Mutations in a nanobody modelled against a Lacticaseibacillus DUF2969 protein

The target was a DUF2969 domain-containing protein from Lacticaseibacillus, represented by this sequence: MAKERNIKVTQADETRNGHTVSVLKIGDREIGFIEPDGTRFSAFVAGSTKPNRFKTLDAAVNALIAEYHLHQG

The starting binder was a nanobody (VHH) of 117 residues: QLQLVESGGGLVQAGGSMRLSCAASGSSGVVVPGWHRQAPGKQRELVAAILGSVTLYDDSVKGRFTISRDNTKNTVYLQMNSLKVEDTAVYYCARRVFLVDGSYDYWGQGTQVTVSS

Predicted complex (target, then binder):
């Protein structure tokens, strides 16, 4: 465990299908993106077309990070 | 060590407008900037937050306050319009930094906003 190195999640806005979305990355790798969805936020794991919906930005971000952990060895 | 500096507070008449600024030094992971406020005798409460272009507002300020950011200046703004006496509070900028293994909250020192009738 490399506790001395805190690996950062970064964010950039991108236009996808005519909409601005918040894309999250670890290094150069996209882990997913977030967009508003009425009174909630839709979070899309990278490569998925099926979102999960969350009430807060924090929950949406945490969900994408959690999915990243599931796909790491 | 991320340092946040608020500016732009002060005294304003009800119905007026004011713009708060929050400049940050340093870079970090995913940052969800936000504005919180604490009125006398009350708990600190979230006013607005932003992740890129995605925003969240407390119901009490929707339509009157706008959060925005200027990434070239590493600065976040809160535009407050149609101010009411109940908006009187110390306003704090905050940034939540997400790391792969956890998150951290950073807070500014606060700036007083006083709305007079």
């Amino acid at each position: 465990m490399a506790k001395e190195r805190n690996i950062k999640v970064t964010q950039a806005d991108e236009t996808r299908n005519g909409h601005t979305v918040s894309v999250l990355k670890i290094g150069d790798r996209e882990i997913g993106f977030i967009e508003p969805d009425g009174t909630r936020f839709s979070a899309f794991v990278a490569g998925s077309t099926k979102p999960n919906r969350f009430k807060t930005l924090d929950a949406a971000v945490n969900a994408l990070i959690a999915e990243y952990h599931l796909h790491q060895g | 060590q991320l340092q946040l500096v608020e500016s732009g507070g002060g005294l304003v008449q009800a119905g007026g407008s004011m713009r708060l600024s929050c400049a940050a030094s340093g870079s970090s992971g995913v940052v969800v900037p936000g504005w919180h406020r604490q009125a006398p005798g009350k708990q600190r409460e979230l006013v607005a937050a932003i992740l890129g272009s995605v925003t969240l507002y407390d119901d009490s300020v929707k339509g009157r306050f706008t959060i925005s950011r200027d990434n070239t200046k590493n600065t976040v703004y809160l535009q407050m319009n149609s101010l009411k006496v109940e908006d009187t509070a110390v306003y704090y900028c905050a940034r939540r930094v997400f790391l792969v293994d956890g998150s951290y909250d950073y807070w500014g020192q606060g700036t007083q906003v006083t709305v007079s009738s």

The site spanned the target's N-terminal segment and adjoining strand (N6 to D13), a patch around P36 and F41, and helical residues from L57 to H69. In the starting binder, V30 of CDR1 and V100 of CDR3 formed backbone hydrogen bonds with target V9 and I7, respectively. CDR2 covered target P36, F41 and L57, while binder R96 and F98 met the helical surface. Residues are numbered sequentially along each chain, without an antibody numbering scheme.

All structures and effects on binding were computed rather than measured, and may be mistaken. Each step mutated the best design so far, the incumbent, and was compared with it.

The first step, R96N, decreased predicted affinity. Binder R96 had packed against target D58 and formed a salt bridge with it. Asparagine is shorter and uncharged, so loss of that pairing was a likely cause, although the variant could not be placed reliably on the target. The starting design remained the incumbent.

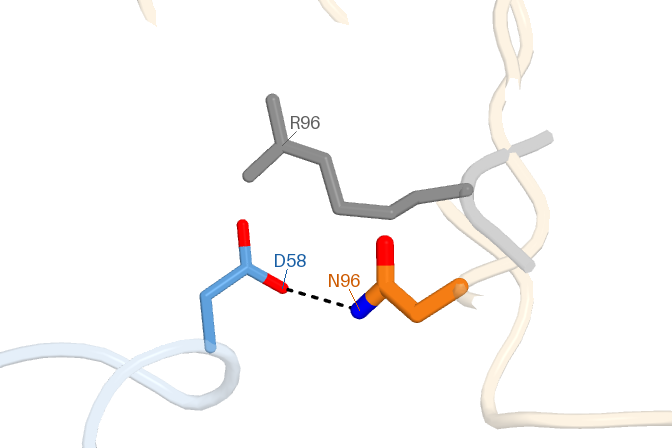
Binder R96N beside target D58, with the old side chain in gray, the new one in orange and the target in blue. In every panel, a dashed line is a polar contact in that particular model; some don't hold up in repeat predictions, and the text doesn't count them.

L51K+Y104T gave a poorer predicted binder and was dropped. Binder L51 had rested against target Q11, S22 and L57, whereas Y104 had made no consistent contact. The variant's binding position was uncertain. Partly burying a lysine charge could have been costly, but its effect was not separated from that of Y104T.

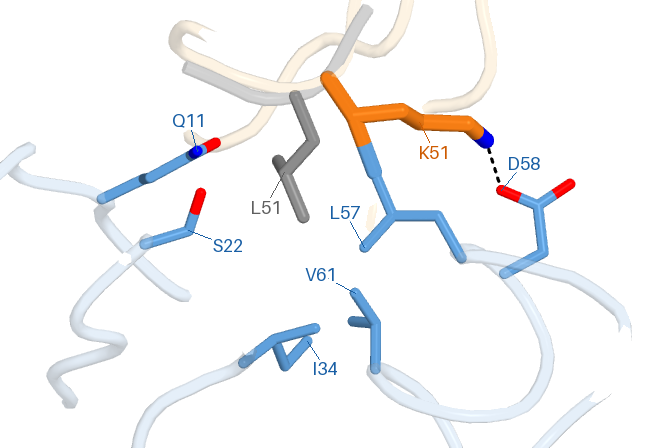
Binder L51K among target residues including Q11, S22 and L57.

With R96E+V100Y, predicted binding was weaker, and no dependable complex emerged. Glutamate put a negative charge where the binder had paired with acidic target D58. Tyrosine added bulk where valine had fitted against target I7, I26 and Y68. Repulsion, crowding or both may have contributed, and the starting design was retained.

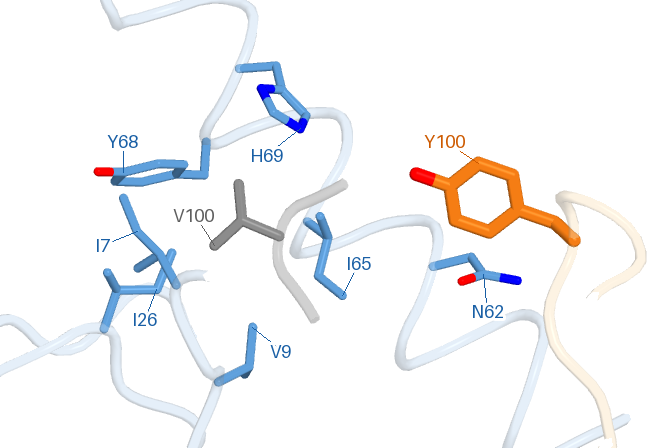
Binder V100Y, overlaid on the earlier design's pose, near target I7, I26, Y68 and H69.

V30I+V54L produced a large increase in predicted affinity and became the incumbent. Binder L54 kept the valine's contacts with target P36, F41 and L57 and also reached S22 and I34. Binder I30 preserved the backbone bond to target V9 but lost contact with T10. Nearby, binder L56 gained target T56, and binder L51 lost target S22. Better filling of the largely nonpolar patch by the longer leucine was a plausible explanation, though the two mutations were not tested separately.

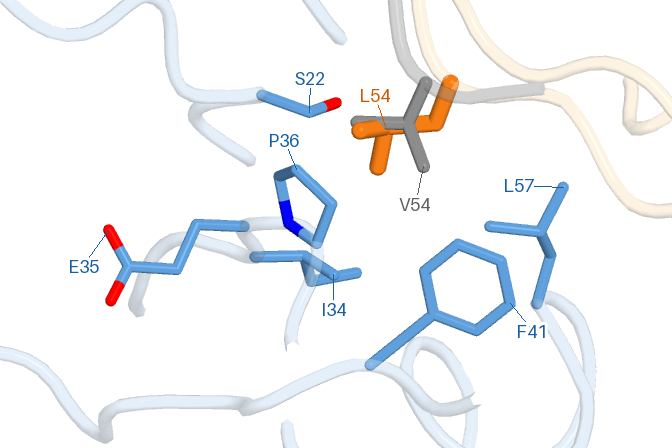
Binder V54L with target S22, I34, P36, F41 and L57.

Predicted affinity was essentially unchanged by F98Y+L99I+D101N, so the incumbent stayed. Binder Y98 added a hydrogen bond to target D58 but lost N62, and binder R96 no longer packed against D58. Binder I99 touched target N6 and I7 as well as K8, while residue 101 remained at the margin. These gains and losses may have offset one another, or each may have mattered little.

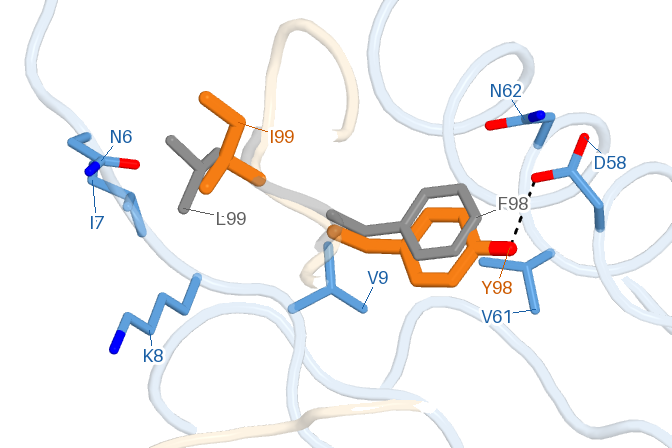
Binder F98Y+L99I with target N6 to V9, D58, V61 and N62.

I30W+L51W+L56I lowered predicted affinity and was set aside. Binder W30 and W51 formed hydrogen bonds to target Q11 and S22, respectively, but residue 30 lost its backbone pairing with target V9. Binder residue 56 exchanged target F41 and T56 for L57, and binder L54 lost target S22, I34 and L57. The bulky rings may have gained their contacts by displacing well-fitted neighbours.

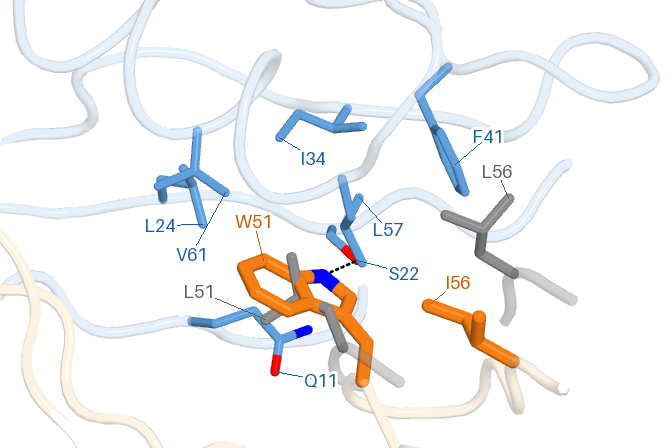
Binder L51W+L56I near target Q11, S22, F41, L57 and V61.

L99Y alone made no appreciable difference to predicted binding and was not adopted. The tyrosine retained the leucine's contact with target K8 and added N6. This polar stretch of the target appeared to accept a larger side chain without rewarding it.

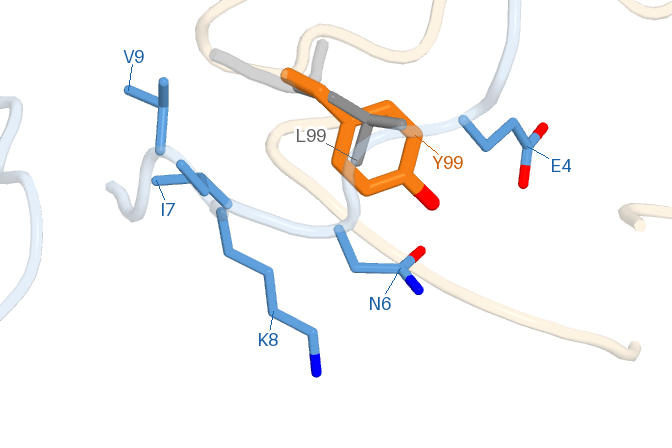
Binder L99Y alongside target N6, I7 and K8.

The L54I variant was a poorer predicted binder than the incumbent. Isoleucine still met target I34, P36, F41 and L57, but traded S22 for E35. Because the two side chains have the same size and similar hydrophobicity, the result pointed to shape: branching next to the backbone probably suited this patch less well. Leucine was kept.

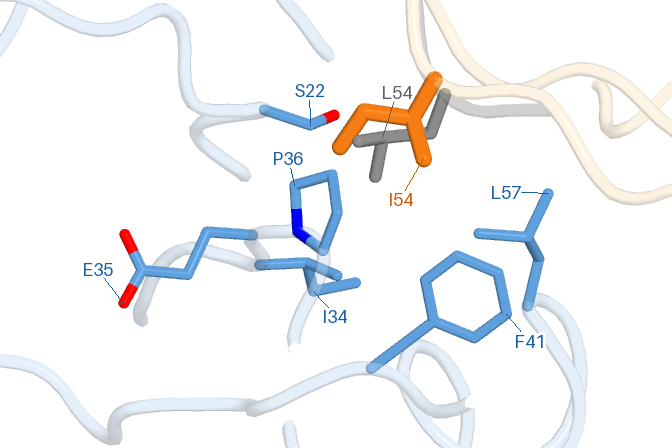
Binder L54I with target S22, I34, E35, P36, F41 and L57.

At the same position, L54R sharply decreased predicted affinity and was rejected. No reliable binding geometry was obtained. The leucine had been surrounded mainly by nonpolar target residues, including I34, F41 and L57, which would be expected to accommodate a long, charged side chain badly.

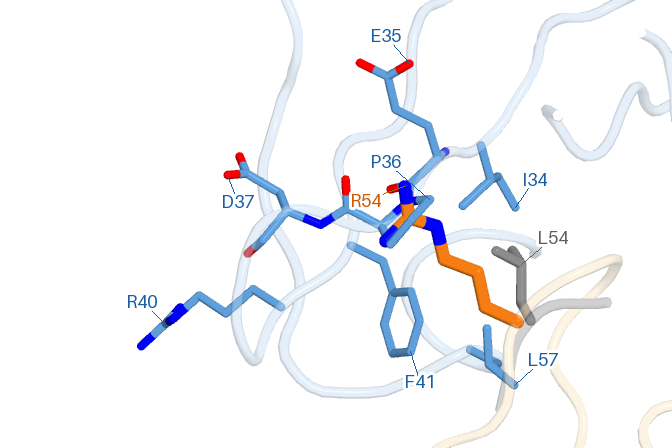
Binder L54R, superimposed on the earlier design's pose, near target I34, P36, F41 and L57.

I30V+L99Y+G102E strengthened predicted binding, and all three mutations were carried forward. The restored binder V30 regained target T10 while keeping its backbone bond to V9. Binder Y99 lay along target N6, I7 and K8, and E102 formed a salt bridge with target K3 where glycine had made no lasting contact. L99Y had been neutral alone, which suggested a role for the other mutations or for the combination. The return to valine also favored V54L as the source of the earlier large gain.

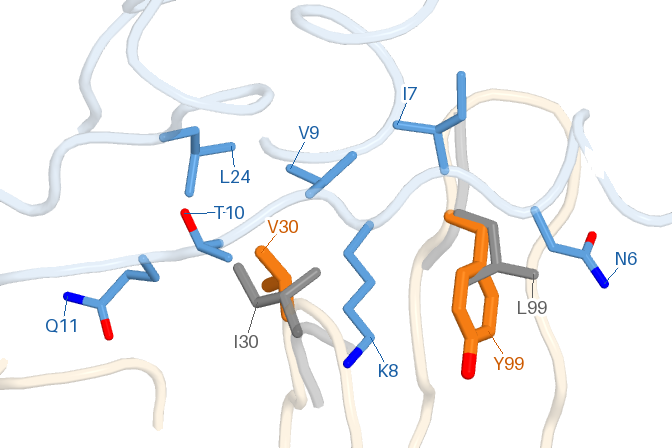
Binder I30V+L99Y with target N6 to Q11 and L24.

Predicted affinity increased with P33A, which joined the incumbent. Neither proline nor alanine at this CDR1 position touched the target consistently. Elsewhere, binder V30 gained target L24, and binder F98 lost target N62. Removing the proline's backbone constraint may have let the loop settle differently, but the contacts did not establish a cause.

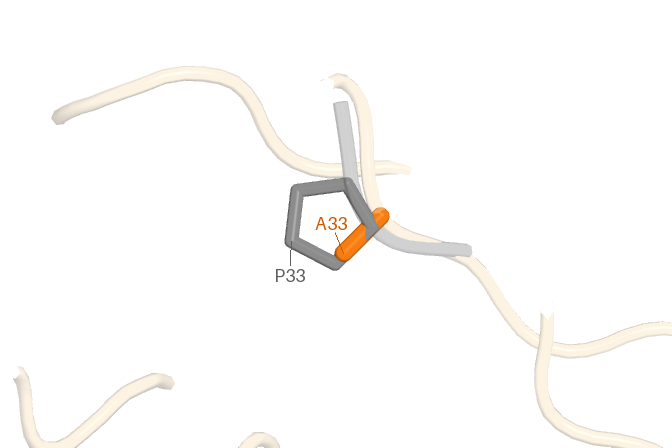
Binder P33A, with no target residue close enough to be drawn.

For S28T+G29R+V100W, predicted affinity was lower and the incumbent stood. Binder W100 kept the valine's interactions and added target E4 and Q72. Binder R29 reached target K8 and T10, T28 had no stable partner, and binder E102 and Y104 both engaged target R5. However, binder F98 lost target D58, and Y99 lost target N6 and I7. The added contacts may have come at the expense of the existing CDR3 fit, although no single mutation could be blamed.

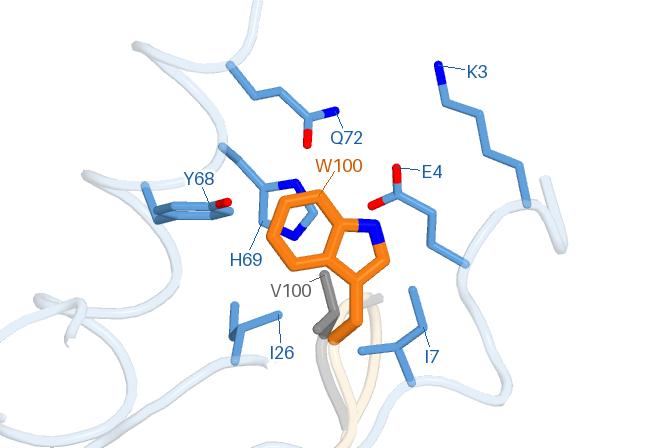
Binder V100W among target E4, I7, I26, Y68, H69 and Q72.

L51Y made predicted binding much weaker and was discarded. The tyrosine kept target Q11 and L57 and extended to S22, L24 and V61. At the same time, binder V30 lost target Q11 and L24, and binder L54 lost target E35. The ring probably crowded a space shared by CDR1 and CDR2, and its hydroxyl may have been poorly suited to the nonpolar surroundings.

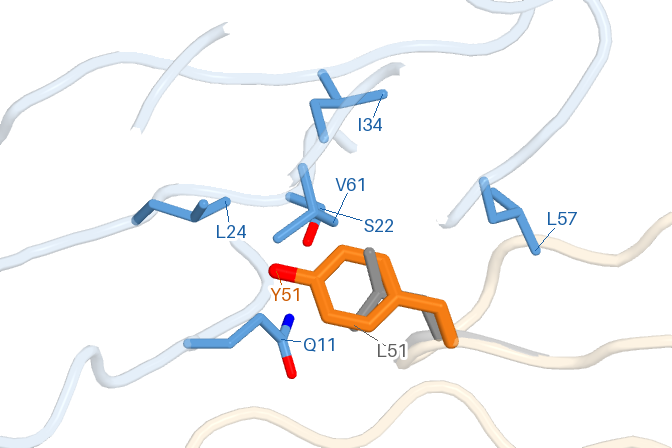
Binder L51Y with target Q11, S22, L24, L57 and V61.

The reversion E102G left predicted affinity about the same. In the incumbent, binder E102 only grazed target N6 and no longer showed the salt bridge to K3, and glycine made no persistent contact. That salt bridge was therefore unlikely to be an important anchor. The incumbent kept E102.

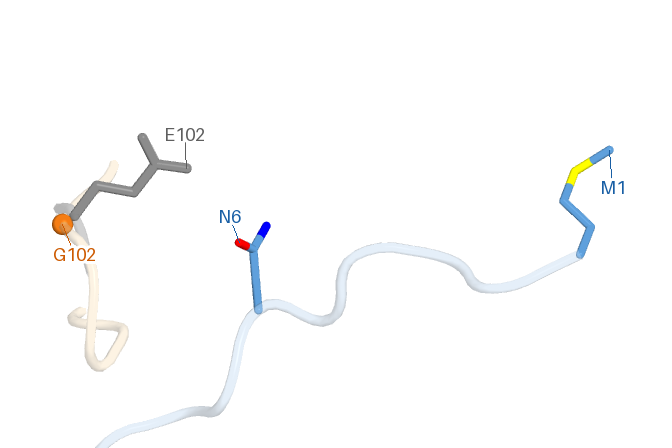
Binder E102G near target M1 and N6.

L56T yielded a comparable predicted binder and did not replace the incumbent. Threonine held the contact with target F41 but gave up T56, and binder L54 lost target E35. Both lost contacts appeared dispensable, and position 56 tolerated a smaller, more polar side chain.

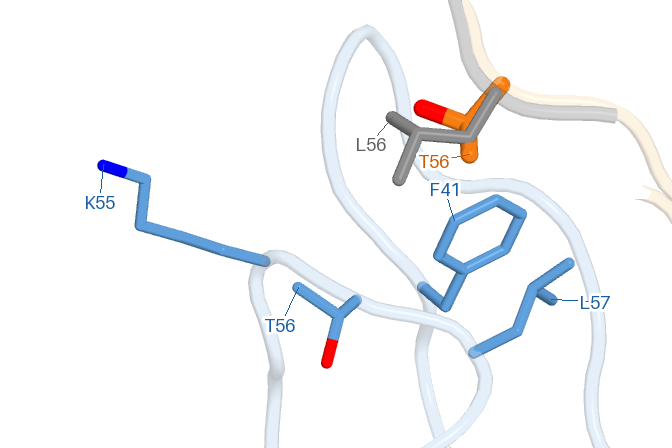
Binder L56T beside target F41, K55, T56 and L57.

After L54W+F98Y, predicted affinity was far lower, and neither mutation was kept. Binder W54 touched target T20, I34, E35 and P36 but lost S22, F41 and L57, while binder V30 lost target L24. Binder Y98 added hydrogen bonds to target D58 and the V9 backbone. F98Y had earlier been part of a neutral combination, so a tryptophan too large for the leucine's place was the likelier cause.

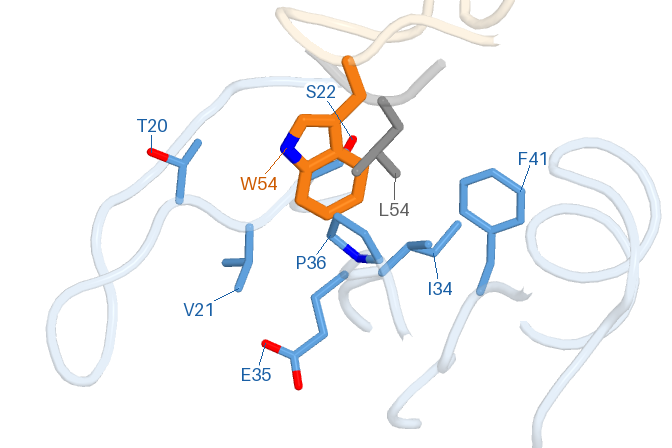
Binder L54W with target T20, S22, I34, E35, P36 and F41.

L51W+Y99V+E102N was a much poorer predicted binder, with no well-defined placement on the target, and was dropped. Binder L51 had contacted target Q11 and L57, Y99 had lain along target N6 to K8, and E102 had been peripheral. Positions 99 and 102 had tolerated other changes, so bulk at position 51 was the leading suspect, although this step did not isolate it.

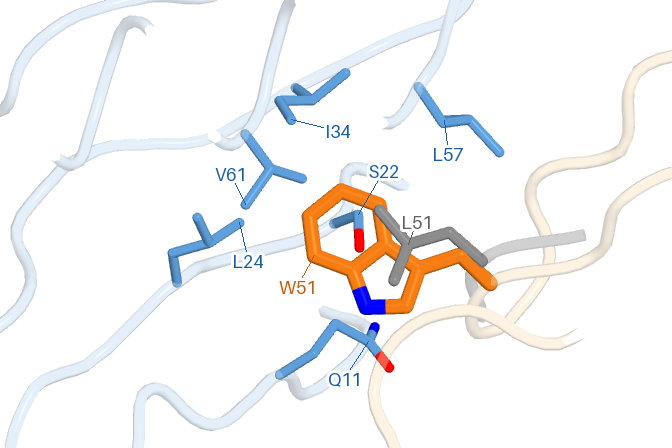
Binder L51W among target Q11, S22, L24, L57 and V61.

G29D+Y106G greatly weakened predicted binding and left the incumbent in place. Binder G29 had only brushed target V9, Y106 had made no regular contact, and the variant could not be positioned with confidence. Direct contacts thus did not explain the loss. Replacing a flexible glycine or removing an aromatic side chain might have altered the conformation of the binder's own loops.

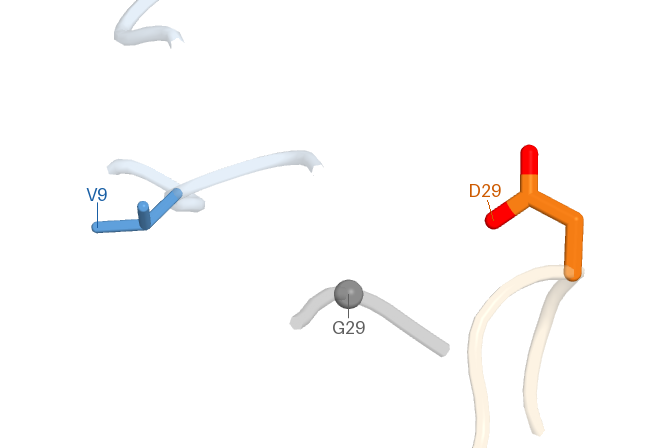
Binder G29D, placed on the earlier design's pose, beside target V9.

The best design overall was the incumbent established by P33A, which differed from the start by P33A+V54L+L99Y+G102E. Its predicted binding was far stronger than that of the starting design, and its interface was modelled with confidence.

Its sequence was: QLQLVESGGGLVQAGGSMRLSCAASGSSGVVVAGWHRQAPGKQRELVAAILGSLTLYDDSVKGRFTISRDNTKNTVYLQMNSLKVEDTAVYYCARRVFYVDESYDYWGQGTQVTVSS

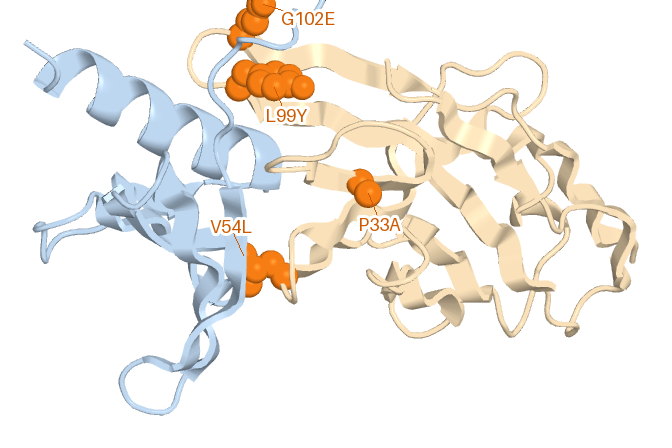
The whole final complex, with the target in pale blue, the binder in pale orange and side chains that differ from the start as orange spheres.

Taken together, the predictions favored a binder that paired with the target's backbone and covered its nonpolar surface with moderately sized aliphatic side chains. The clearest preferences were in CDR2. Leucine at binder position 54, against target I34, P36, F41 and L57, outperformed isoleucine and arginine, and designs with valine or tryptophan there also ranked lower. Leucine was likewise favored at position 51, against target Q11 and L57, where every variant carrying a charged or aromatic replacement had lower predicted affinity.

The preferred design also kept valines at binder positions 30 and 100, backbone-bonded to target V9 and I7, and arginine at position 96 opposite target D58. Binder F98 supplied an aromatic ring against target V61 and I65, and binder S53, which was never varied, hydrogen-bonded to target D13. Alanine was favored over proline at binder position 33, whereas positions 56, 99 and 102 allowed some variation. The predictions argued against charge or large rings at binder positions 51 and 54, against losing the positive charge at 96 and, less certainly, against enlarging V100 or replacing G29 and Y106. Additional contacts tended not to raise predicted affinity when they displaced those of neighbouring residues.